Nanobody against a Lactococcus phage transcription repressor: mutations and their predicted effects

The target is a phage transcription repressor from Lactococcus (the sequence may be just one domain of it), and the binder is a nanobody, numbered sequentially along the chain shown.

Target: MDTQEHRAIIAANIKKYLQMSGIKQKDFASKIGIVPSTLSDYLNMRITPSQGVIQKMADILGVEKSDIDTTYKNKLSLNLDRLIDEALFYKKEIIEEKDREFFKKTLDAYFHSKNKN

Starting nanobody: QVQLQESGGGLVQAGGSLRLSCAASGTISSIRAIGWYRQAPGKQREWVAGILSDGDTDYADFVKGRFTISRDNAKNTVFLQMNSLKPEDTAVYYCNRGYYAPNLEGRPWGKGTQVTVSS

Computed backbone of the complex, before any changes:
Amino acid sequence: MDTQEHRAIIAANIKKYLQMSGIKQKDFASKIGIVPSTLSDYLNMRITPSQGVIQKMADILGVEKSDIDTTYKNKLSLNLDRLIDEALFYKKEIIEEKDREFFKKTLDAYFHSKNKN
Amino acid sequence: QVQLQESGGGLVQAGGSLRLSCAASGTISSIRAIGWYRQAPGKQREWVAGILSDGDTDYADFVKGRFTISRDNAKNTVFLQMNSLKPEDTAVYYCNRGYYAPNLEGRPWGKGTQVTVSS
């Protein structure tokens, strides 16, 4: 697992728990003891939180560090690229390699367009 | 799997005091962060105070100077000392793991303990 995938897992879990708890990013950053721009860097996968920061996040939320950095759990990471590569069916339709290529190209185009502005 | 149980609620006049207890079924020091939360009828649950295993504490602004959270590892209990109570403090009080997260979905909550402050 590469560094960017690891950052994505952590960011996704932080976003999930913030949504589930309703805690605003500014308040969360304040309780951790970091500035809001540092939390933004974690959420945008620009840096990796230290283990101490992850522990503070877990304490605030009342979860375990392994709930935020789920690479410690014996689970597959949820990566859309990987899910598409492994997909066998959509409803009753068999998914073939040309379908996987189409789905990936469509997602690439969507995110490229989204990020241009 | 450590369970937490609230007690110590009751009816008290405005200006009075109560002490709530959060007793653990296991070793309370195995839970790094414990918070007190409250929910009044028709309102969302809100965070009141939190304590870490190292003794650090924090409080919501609306209770600062009036409430004190503490832990006693020998008694396996976290306390909330509530002084100068106001009718606005009337709510069911809950303790749970976590330091600030009043509405984290999927977390089990106890029955709580009712605090009623008469004017």

Everything said here about structure or binding is computed, from predicted complexes judged at the interface, and none of it has been measured.

Trial 1 makes A33G/L52F/Y99F on the starting design. Predicted affinity after A33G/L52F/Y99F stands above that of the parent, so the triple mutant becomes the new parent. In CDR1, A33 packs against the target's D59, while G33 instead makes a backbone H-bond to it. In CDR2, L52 touches only D59, but F52 covers K56, D59 and I60. In CDR3, F99 keeps packing on D59 and I60 and keeps the backbone pairing with I60, though the pairing with D59 goes. The binder's R32 also swaps a salt bridge with D59 for one with E64. The broader contact of the larger F52 may help, but the three mutations came together and can't be ranked.

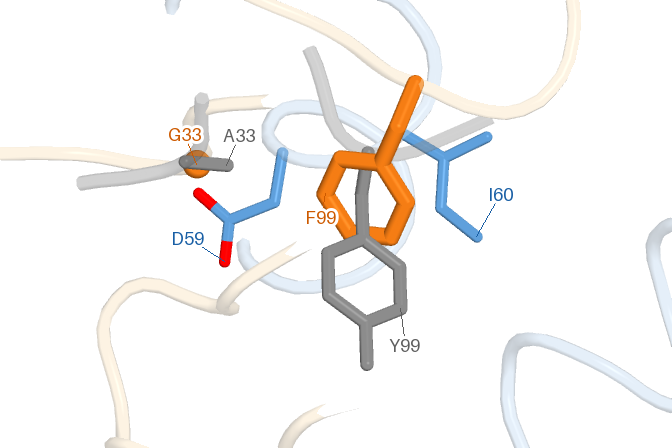
Close-up of Y99F and A33G, with the old side chains in gray, the new ones in orange and the target's D59 and I60 in blue. These views use one predicted model apiece and draw its polar contacts as dashes; a bond that most other predictions lack is treated as absent in the text.

Trial 2 puts a large aromatic in CDR1 with G33Y. For G33Y, binding to the target is predicted to be far lower, and the parent stays. G33 has no side chain and sits close enough to D59 for a backbone H-bond. With Y33 the model no longer settles on a trustworthy arrangement, so there are no new contacts to read. The likely reason is bulk: tyrosine needs space that glycine leaves free.

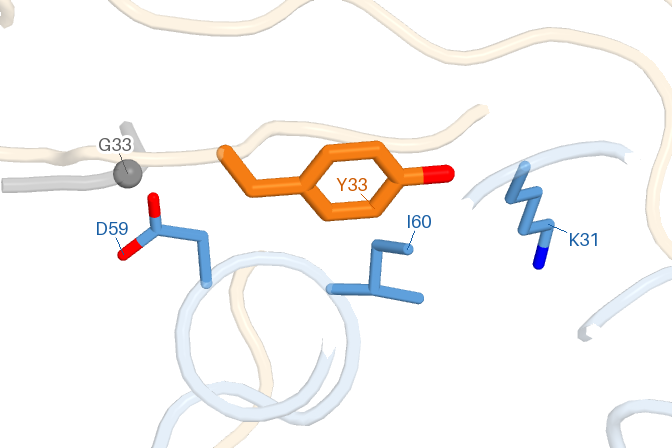
Close-up of G33Y, with the target's K31, D59 and I60.

Trial 3 strips a CDR3 side chain with F99G. F99G is predicted to render the binder far less potent at binding the target, so the parent is kept. F99 packs on D59 and I60 and pairs through its backbone with I60. G99 keeps only a backbone pairing, now with D59. R32 also loses its salt bridge with E64, and A101 its packing on I23. Since this is a single mutation, the drop belongs to it, and the loss of the hydrophobic side chain is the probable cause.

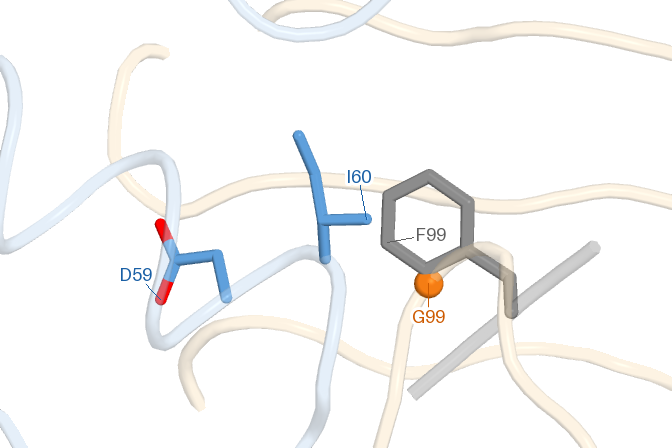
Close-up of F99G, the old binder laid onto the new pose, with the target's D59 and I60.

Trial 4 changes the neighboring CDR3 residue with G98D. The short version for G98D: likely much worse binding, and the parent is unchanged. G98 only grazes the target, lying near D59, I60, L61 and G62. D98 brings both a side chain and a negative charge there, and the model can't place it with confidence. An acid beside the target's own acidic D59 is a plausible source of repulsion, though added size could matter as well.

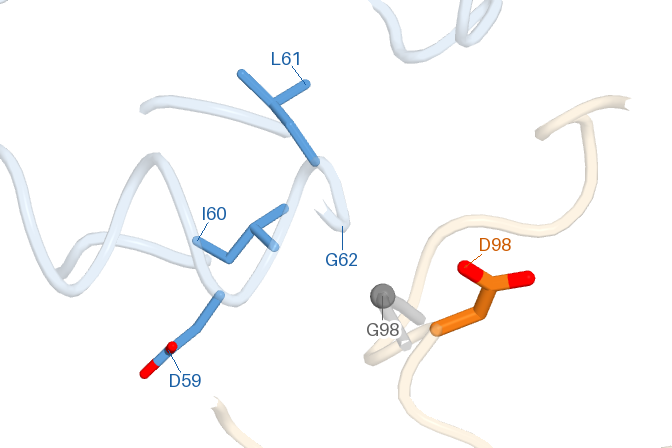
Close-up of G98D, with the target's D59, I60, L61 and G62.

Trial 5 combines G33K/F99R/Y100M. In the G33K/F99R/Y100M variant, the interaction with the target is predicted to be greatly weakened, and the parent stays in place. Before the change, G33 H-bonds to D59 through its backbone, F99 packs on D59 and I60, and Y100 packs on I23, K31 and I60. Afterward none of the three positions has a reliable placement. Losing the aromatic, hydrophobic F99 for a charged arginine is one likely problem, but the trial doesn't separate the three.

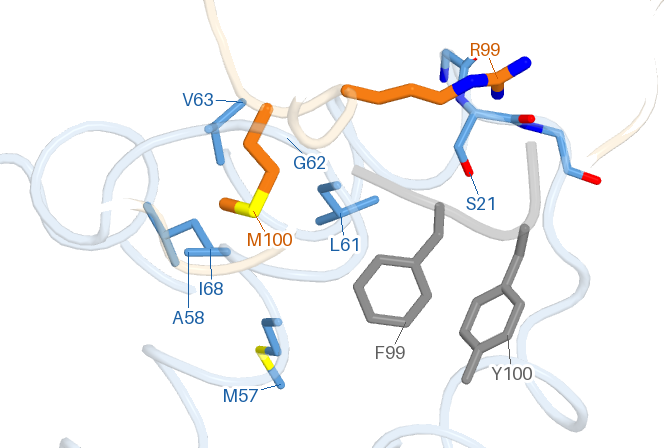
Close-up of F99R and Y100M, the variant laid onto the earlier design's pose, with the target's M20, S21, G22, M57, A58, L61, G62, V63 and I68.

Trial 6 combines G33S/G98H/A101R. Predicted affinity after G33S/G98H/A101R stands far below that of the parent, which is retained. G33 offers its backbone to D59, G98 skims the D59 to G62 stretch, and the small A101 in CDR3 packs on S21 and I23. The variant gives no dependable view of the replacements. All three add size where the parent has little or none, so crowding is a fair guess, with no way to say which mutation costs most.

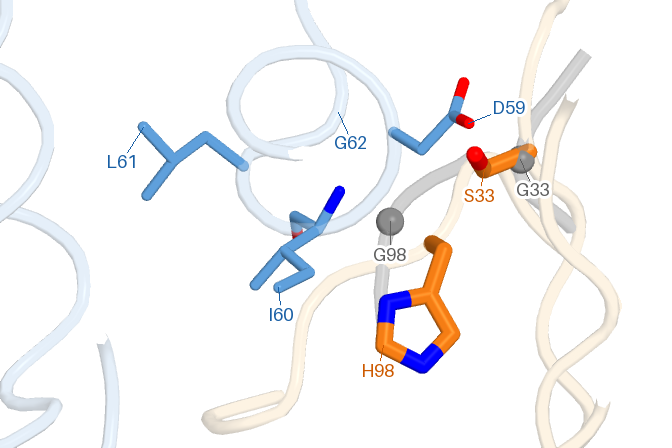
Close-up of G98H and G33S, the variant laid onto the earlier design's pose, with the target's D59, I60, L61 and G62.

Trial 7 combines G33N/F52I/Y100L. For G33N/F52I/Y100L, binding to the target is predicted to be far lower, and the parent carries on. F52 spreads over K56, D59 and I60, while Y100 covers I23, K31 and I60. Isoleucine and leucine are still hydrophobic but lack the aromatic ring, and N33 adds a polar side chain beside D59. Lost aromatic surface may contribute, but the predicted pose is too uncertain to show how, and the blame is shared.

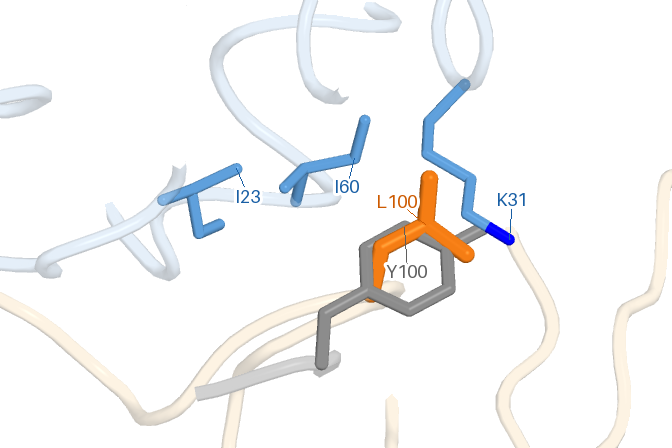
Close-up of Y100L, the variant laid onto the earlier design's pose, with the target's I23, K31 and I60.

Trial 8 changes two CDR3 positions with Y100L/E105A. Y100L/E105A is predicted to render the binder less potent at binding the target, a plain loss rather than a large one, and the parent stays. L100 still packs on I23, K31 and I60 and even gains a backbone pairing with I60. E105 grazes M20, and A105 merely grazes G62. Elsewhere R107 loses its H-bond to the backbone of L61 and its packing on G62, while R97 gains an H-bond to the backbone of V63. The weaker hold of R107 fits the result, but which mutation causes it is unclear.

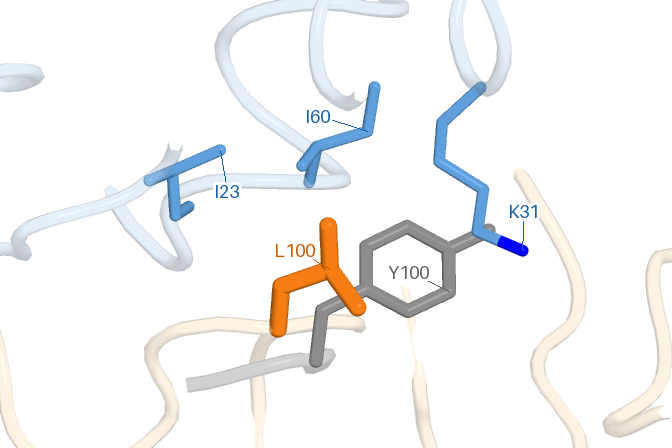
Close-up of Y100L, with the target's I23, K31 and I60.

Trial 9 combines F52E/S53R/F99G. The short version for F52E/S53R/F99G: likely much worse binding, with the parent unchanged. F52 packs on K56, D59 and I60, S53 in CDR2 H-bonds to D59 and packs on Q55, and F99 packs on D59 and I60. None of the replacements can be placed confidently. F99G is already predicted to be very damaging alone, which may be enough to explain this, so the trial says little about E52 or R53.

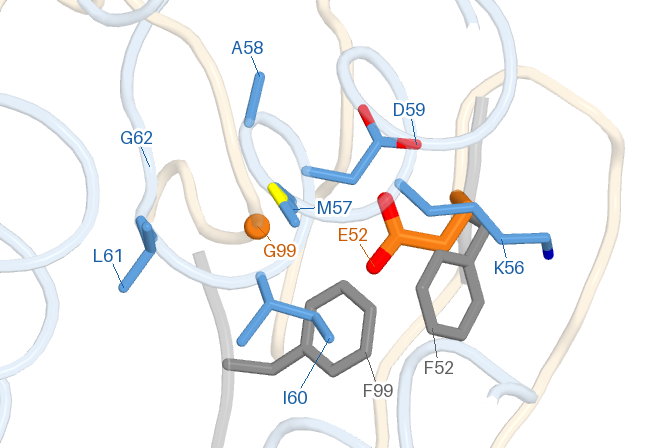
Close-up of F52E and F99G, the variant laid onto the earlier design's pose, with the target's K56, M57, A58, D59, I60, L61 and G62.

Trial 10 swaps two arginines with R32K/R107H. In the R32K/R107H variant, the interaction with the target is predicted to be greatly weakened, and the parent is kept. R32 in CDR1 forms a salt bridge with E64. R107 in CDR3 H-bonds through its side chain to the backbone of L61 and G62 and packs on G62. Both contacts become unreadable in the variant. Histidine is shorter than arginine and often uncharged, so it may not replace R107 well, but K32 changed at the same time.

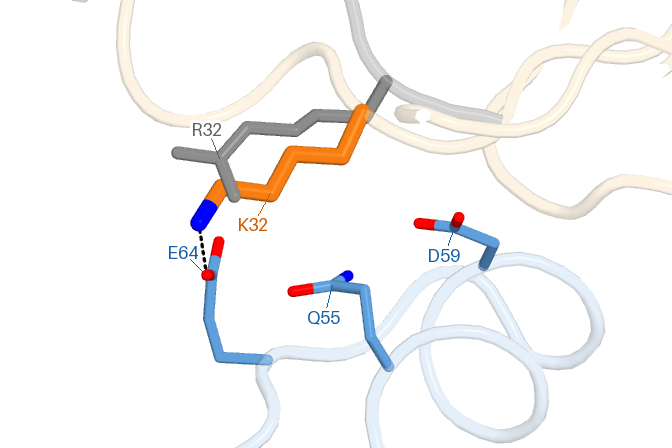
Close-up of R32K, with the target's Q55, D59 and E64.

Trial 11 combines G33N/F52I/N103P. Predicted affinity after G33N/F52I/N103P stands far below that of the parent, which remains. G33 and F52 hold the D59 region as before, while N103 in CDR3 only brushes M20. The model gives no trustworthy placement for N33, I52 or P103. Proline is rigid and could disturb the loop, but G33N/F52I also appears in trial 7 with the same large loss, so P103 can't be singled out.

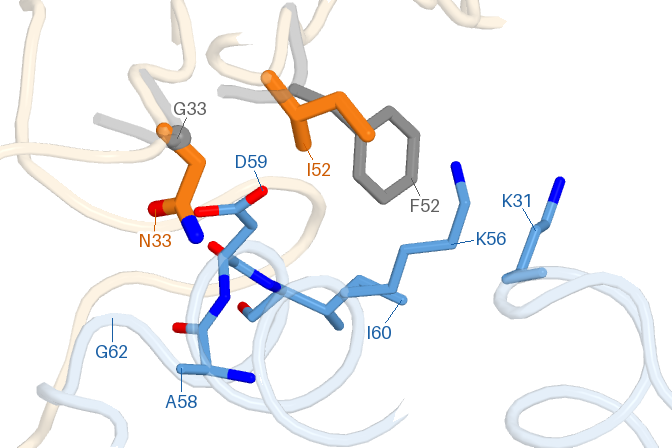
Close-up of F52I and G33N, the variant laid onto the earlier design's pose, with the target's K31, K56, A58, D59, I60 and G62.

Trial 12 combines G33S/F99Y/A101F. For G33S/F99Y/A101F, binding to the target is predicted to be far lower, and the parent stands. Y99 is the starting residue, so it is unlikely to be ruinous by itself. That leaves S33, which takes the place of a bare glycine beside D59, and F101, which puts a large ring where A101 packs on S21 and I23. Crowding from either is possible, but the pose is too uncertain to decide.

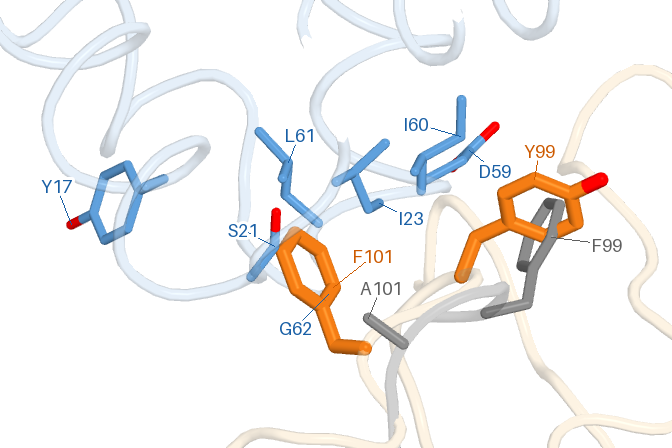
Close-up of F99Y and A101F, the variant laid onto the earlier design's pose, with the target's Y17, S21, I23, D59, I60, L61 and G62.

Trial 13 makes one CDR3 mutation, L104F. L104F is predicted to render the binder more potent at binding the target, and it becomes part of the new parent. L104 packs on S21 and L61. F104 keeps both and adds M20, and the neighboring E105 gains a backbone pairing with M20. The larger hydrophobic side chain probably helps by covering more of this patch, and here the gain belongs to a single mutation.

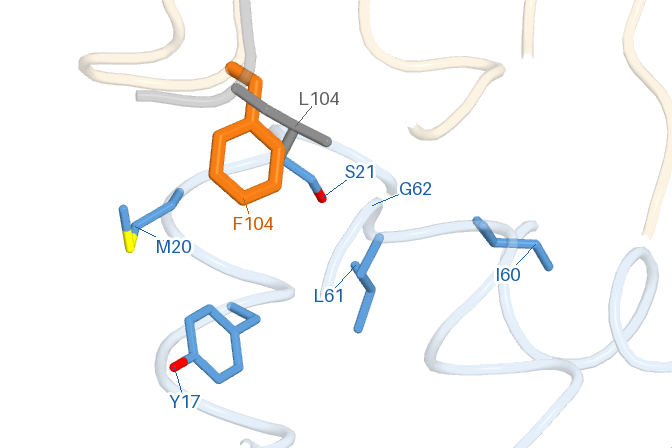
Close-up of L104F, with the target's Y17, M20, S21, I60, L61 and G62.

Trial 14 combines S53T/F99L. The short version for S53T/F99L: likely better binding, and both mutations are carried forward. S53 H-bonds to D59. T53 keeps that and adds an H-bond to Q55 as well as packing on it. F99 pairs through its backbone with I60 and packs there, whereas L99 does both with D59 and I60. Some packing is lost, Y100 on I23 and F104 on L61. The extra contacts at both sites fit the gain, but the credit can't be divided.

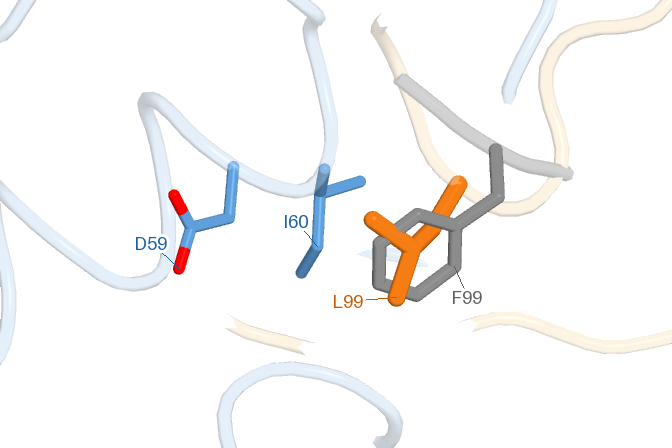
Close-up of F99L, with the target's D59 and I60.

Trial 15 combines F52D/R107P. In the F52D/R107P variant, the interaction with the target is predicted to be greatly weakened, and the parent stays. F52 packs on K56, D59 and I60, and R107 H-bonds to the backbone of L61 and G62. D52 is small and acidic beside the acidic D59, and P107 has no side chain able to make such H-bonds. Either could hurt, and neither is placed with confidence.

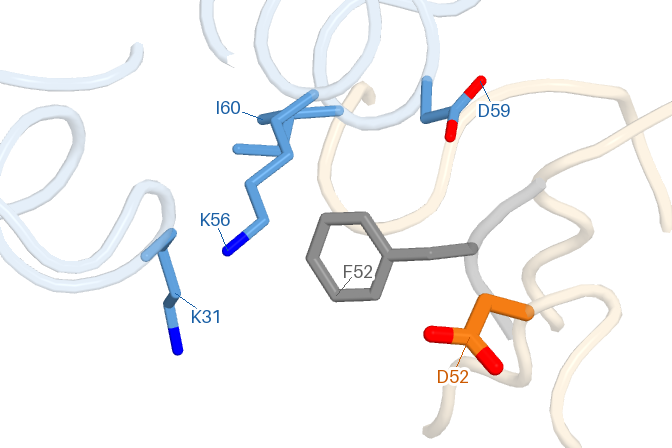
Close-up of F52D, with the target's K31, K56, D59 and I60.

Trial 16 combines R32P/F52L. Predicted affinity after R32P/F52L stands below that of the parent, a plain loss, so the parent is kept. R32 now only skims D59 and E64, and P32 has no lasting contact. L52 holds on to D59 but gives up K56 and I60. G33 loses its backbone H-bond to D59, and T53 its contacts with Q55, while R97 picks up V63. The smaller reach of leucine is a reasonable explanation, though P32 may share the blame.

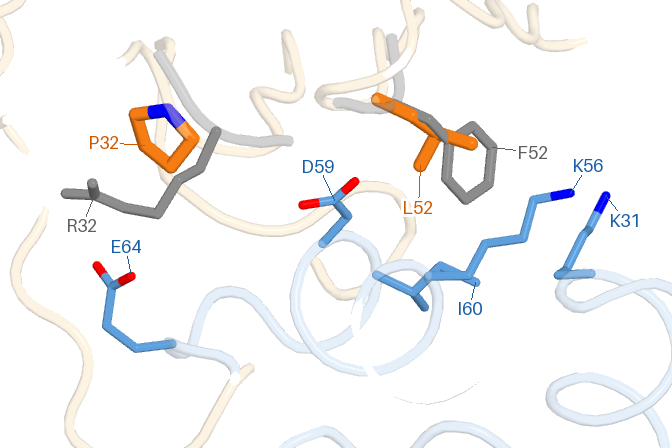
Close-up of F52L and R32P, with the target's K31, K56, D59, I60 and E64.

Trial 17 removes two CDR2 acids with D54N/D56G. For D54N/D56G, binding to the target is predicted to be far lower, and the parent is unchanged. D54 and D56 both form salt bridges with the target's K56. N54 and G56 are uncharged, and neither keeps a stable contact. E105 also loses its packing on M20. Losing both negative charges facing a lysine is the likely reason, though the trial can't say whether one acid would be enough.

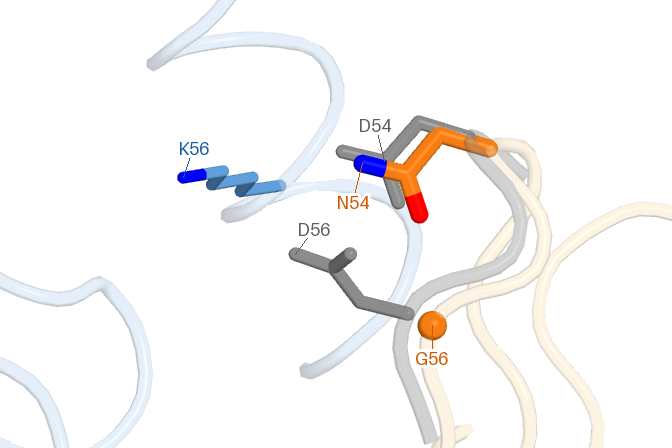
Close-up of D54N and D56G, with the target's K56.

Trial 18 tests R107K alone. R107K is predicted to render the binder far less potent at binding the target, and the parent stays. R107 H-bonds to the backbone of both L61 and G62. K107 keeps the bond to L61 and the packing on G62 but loses the bond to G62, and E105 loses its backbone pairing with M20. Lysine keeps the positive charge but has fewer groups for H-bonding, which probably matters here. Even so, the drop looks large for so few lost contacts.

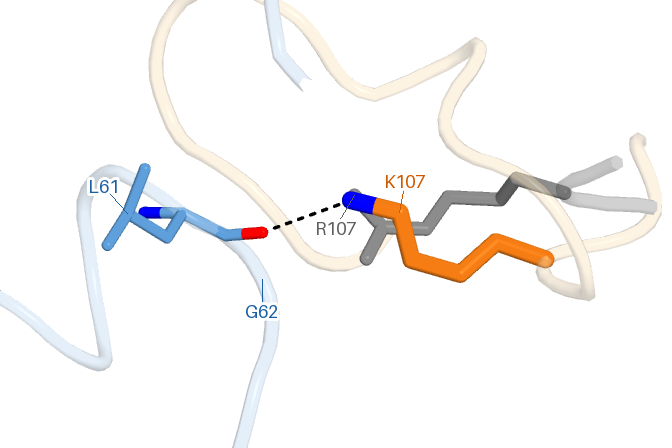
Close-up of R107K, the old binder laid onto the new pose, with the target's L61 and G62.

The best design overall is the parent left by trial 14, which carries A33G/L52F/S53T/Y99L/L104F relative to the start and is predicted to bind far better than it.

Final nanobody: QVQLQESGGGLVQAGGSLRLSCAASGTISSIRGIGWYRQAPGKQREWVAGIFTDGDTDYADFVKGRFTISRDNAKNTVFLQMNSLKPEDTAVYYCNRGLYAPNFEGRPWGKGTQVTVSS

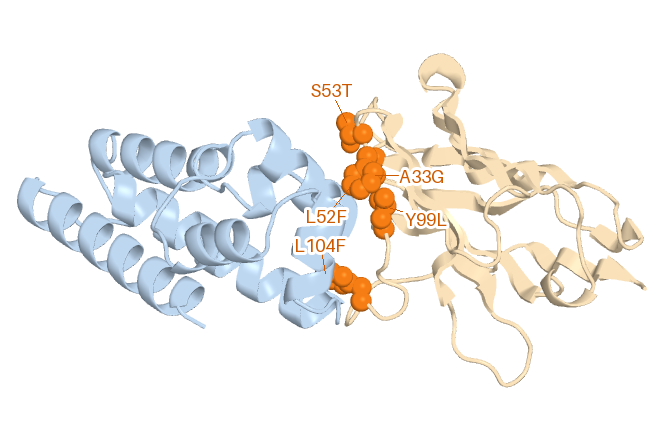
The whole final complex, target in pale blue and binder in pale orange, with the side chains that differ from the start as orange spheres.

What this target wants, as far as the predictions favor anything, is a binder centered on the stretch from K56 to G62. Position 99 needs a hydrophobic side chain: tyrosine, phenylalanine and leucine all appear in workable designs, while glycine alone is very costly. Position 52 seems to favor phenylalanine over K56, D59 and I60. Leucine is workable but probably weaker, and isoleucine and the acids appear only in failing combinations. Position 104 favors phenylalanine over leucine, against M20 and S21.

Position 107 should stay arginine for the backbone of L61 and G62, since even lysine is predicted to lose a great deal. Keep the acids at 54 and 56 facing the target's K56, at least as a pair. D58 also forms a salt bridge, with K31, but was never varied. T53 looks useful for H-bonds to Q55 and D59, although it arrived together with L99. Y100 packs on K31 and I60 and is best kept, since its replacements appear only in losing combinations.

Avoid bulk at 33, where tyrosine alone fails badly and lysine, serine and asparagine fail in company; only glycine and the starting alanine appear in workable designs. Avoid aspartate at 98, and be wary of histidine there. Large side chains at 101 are suspect too, though they were never tested alone.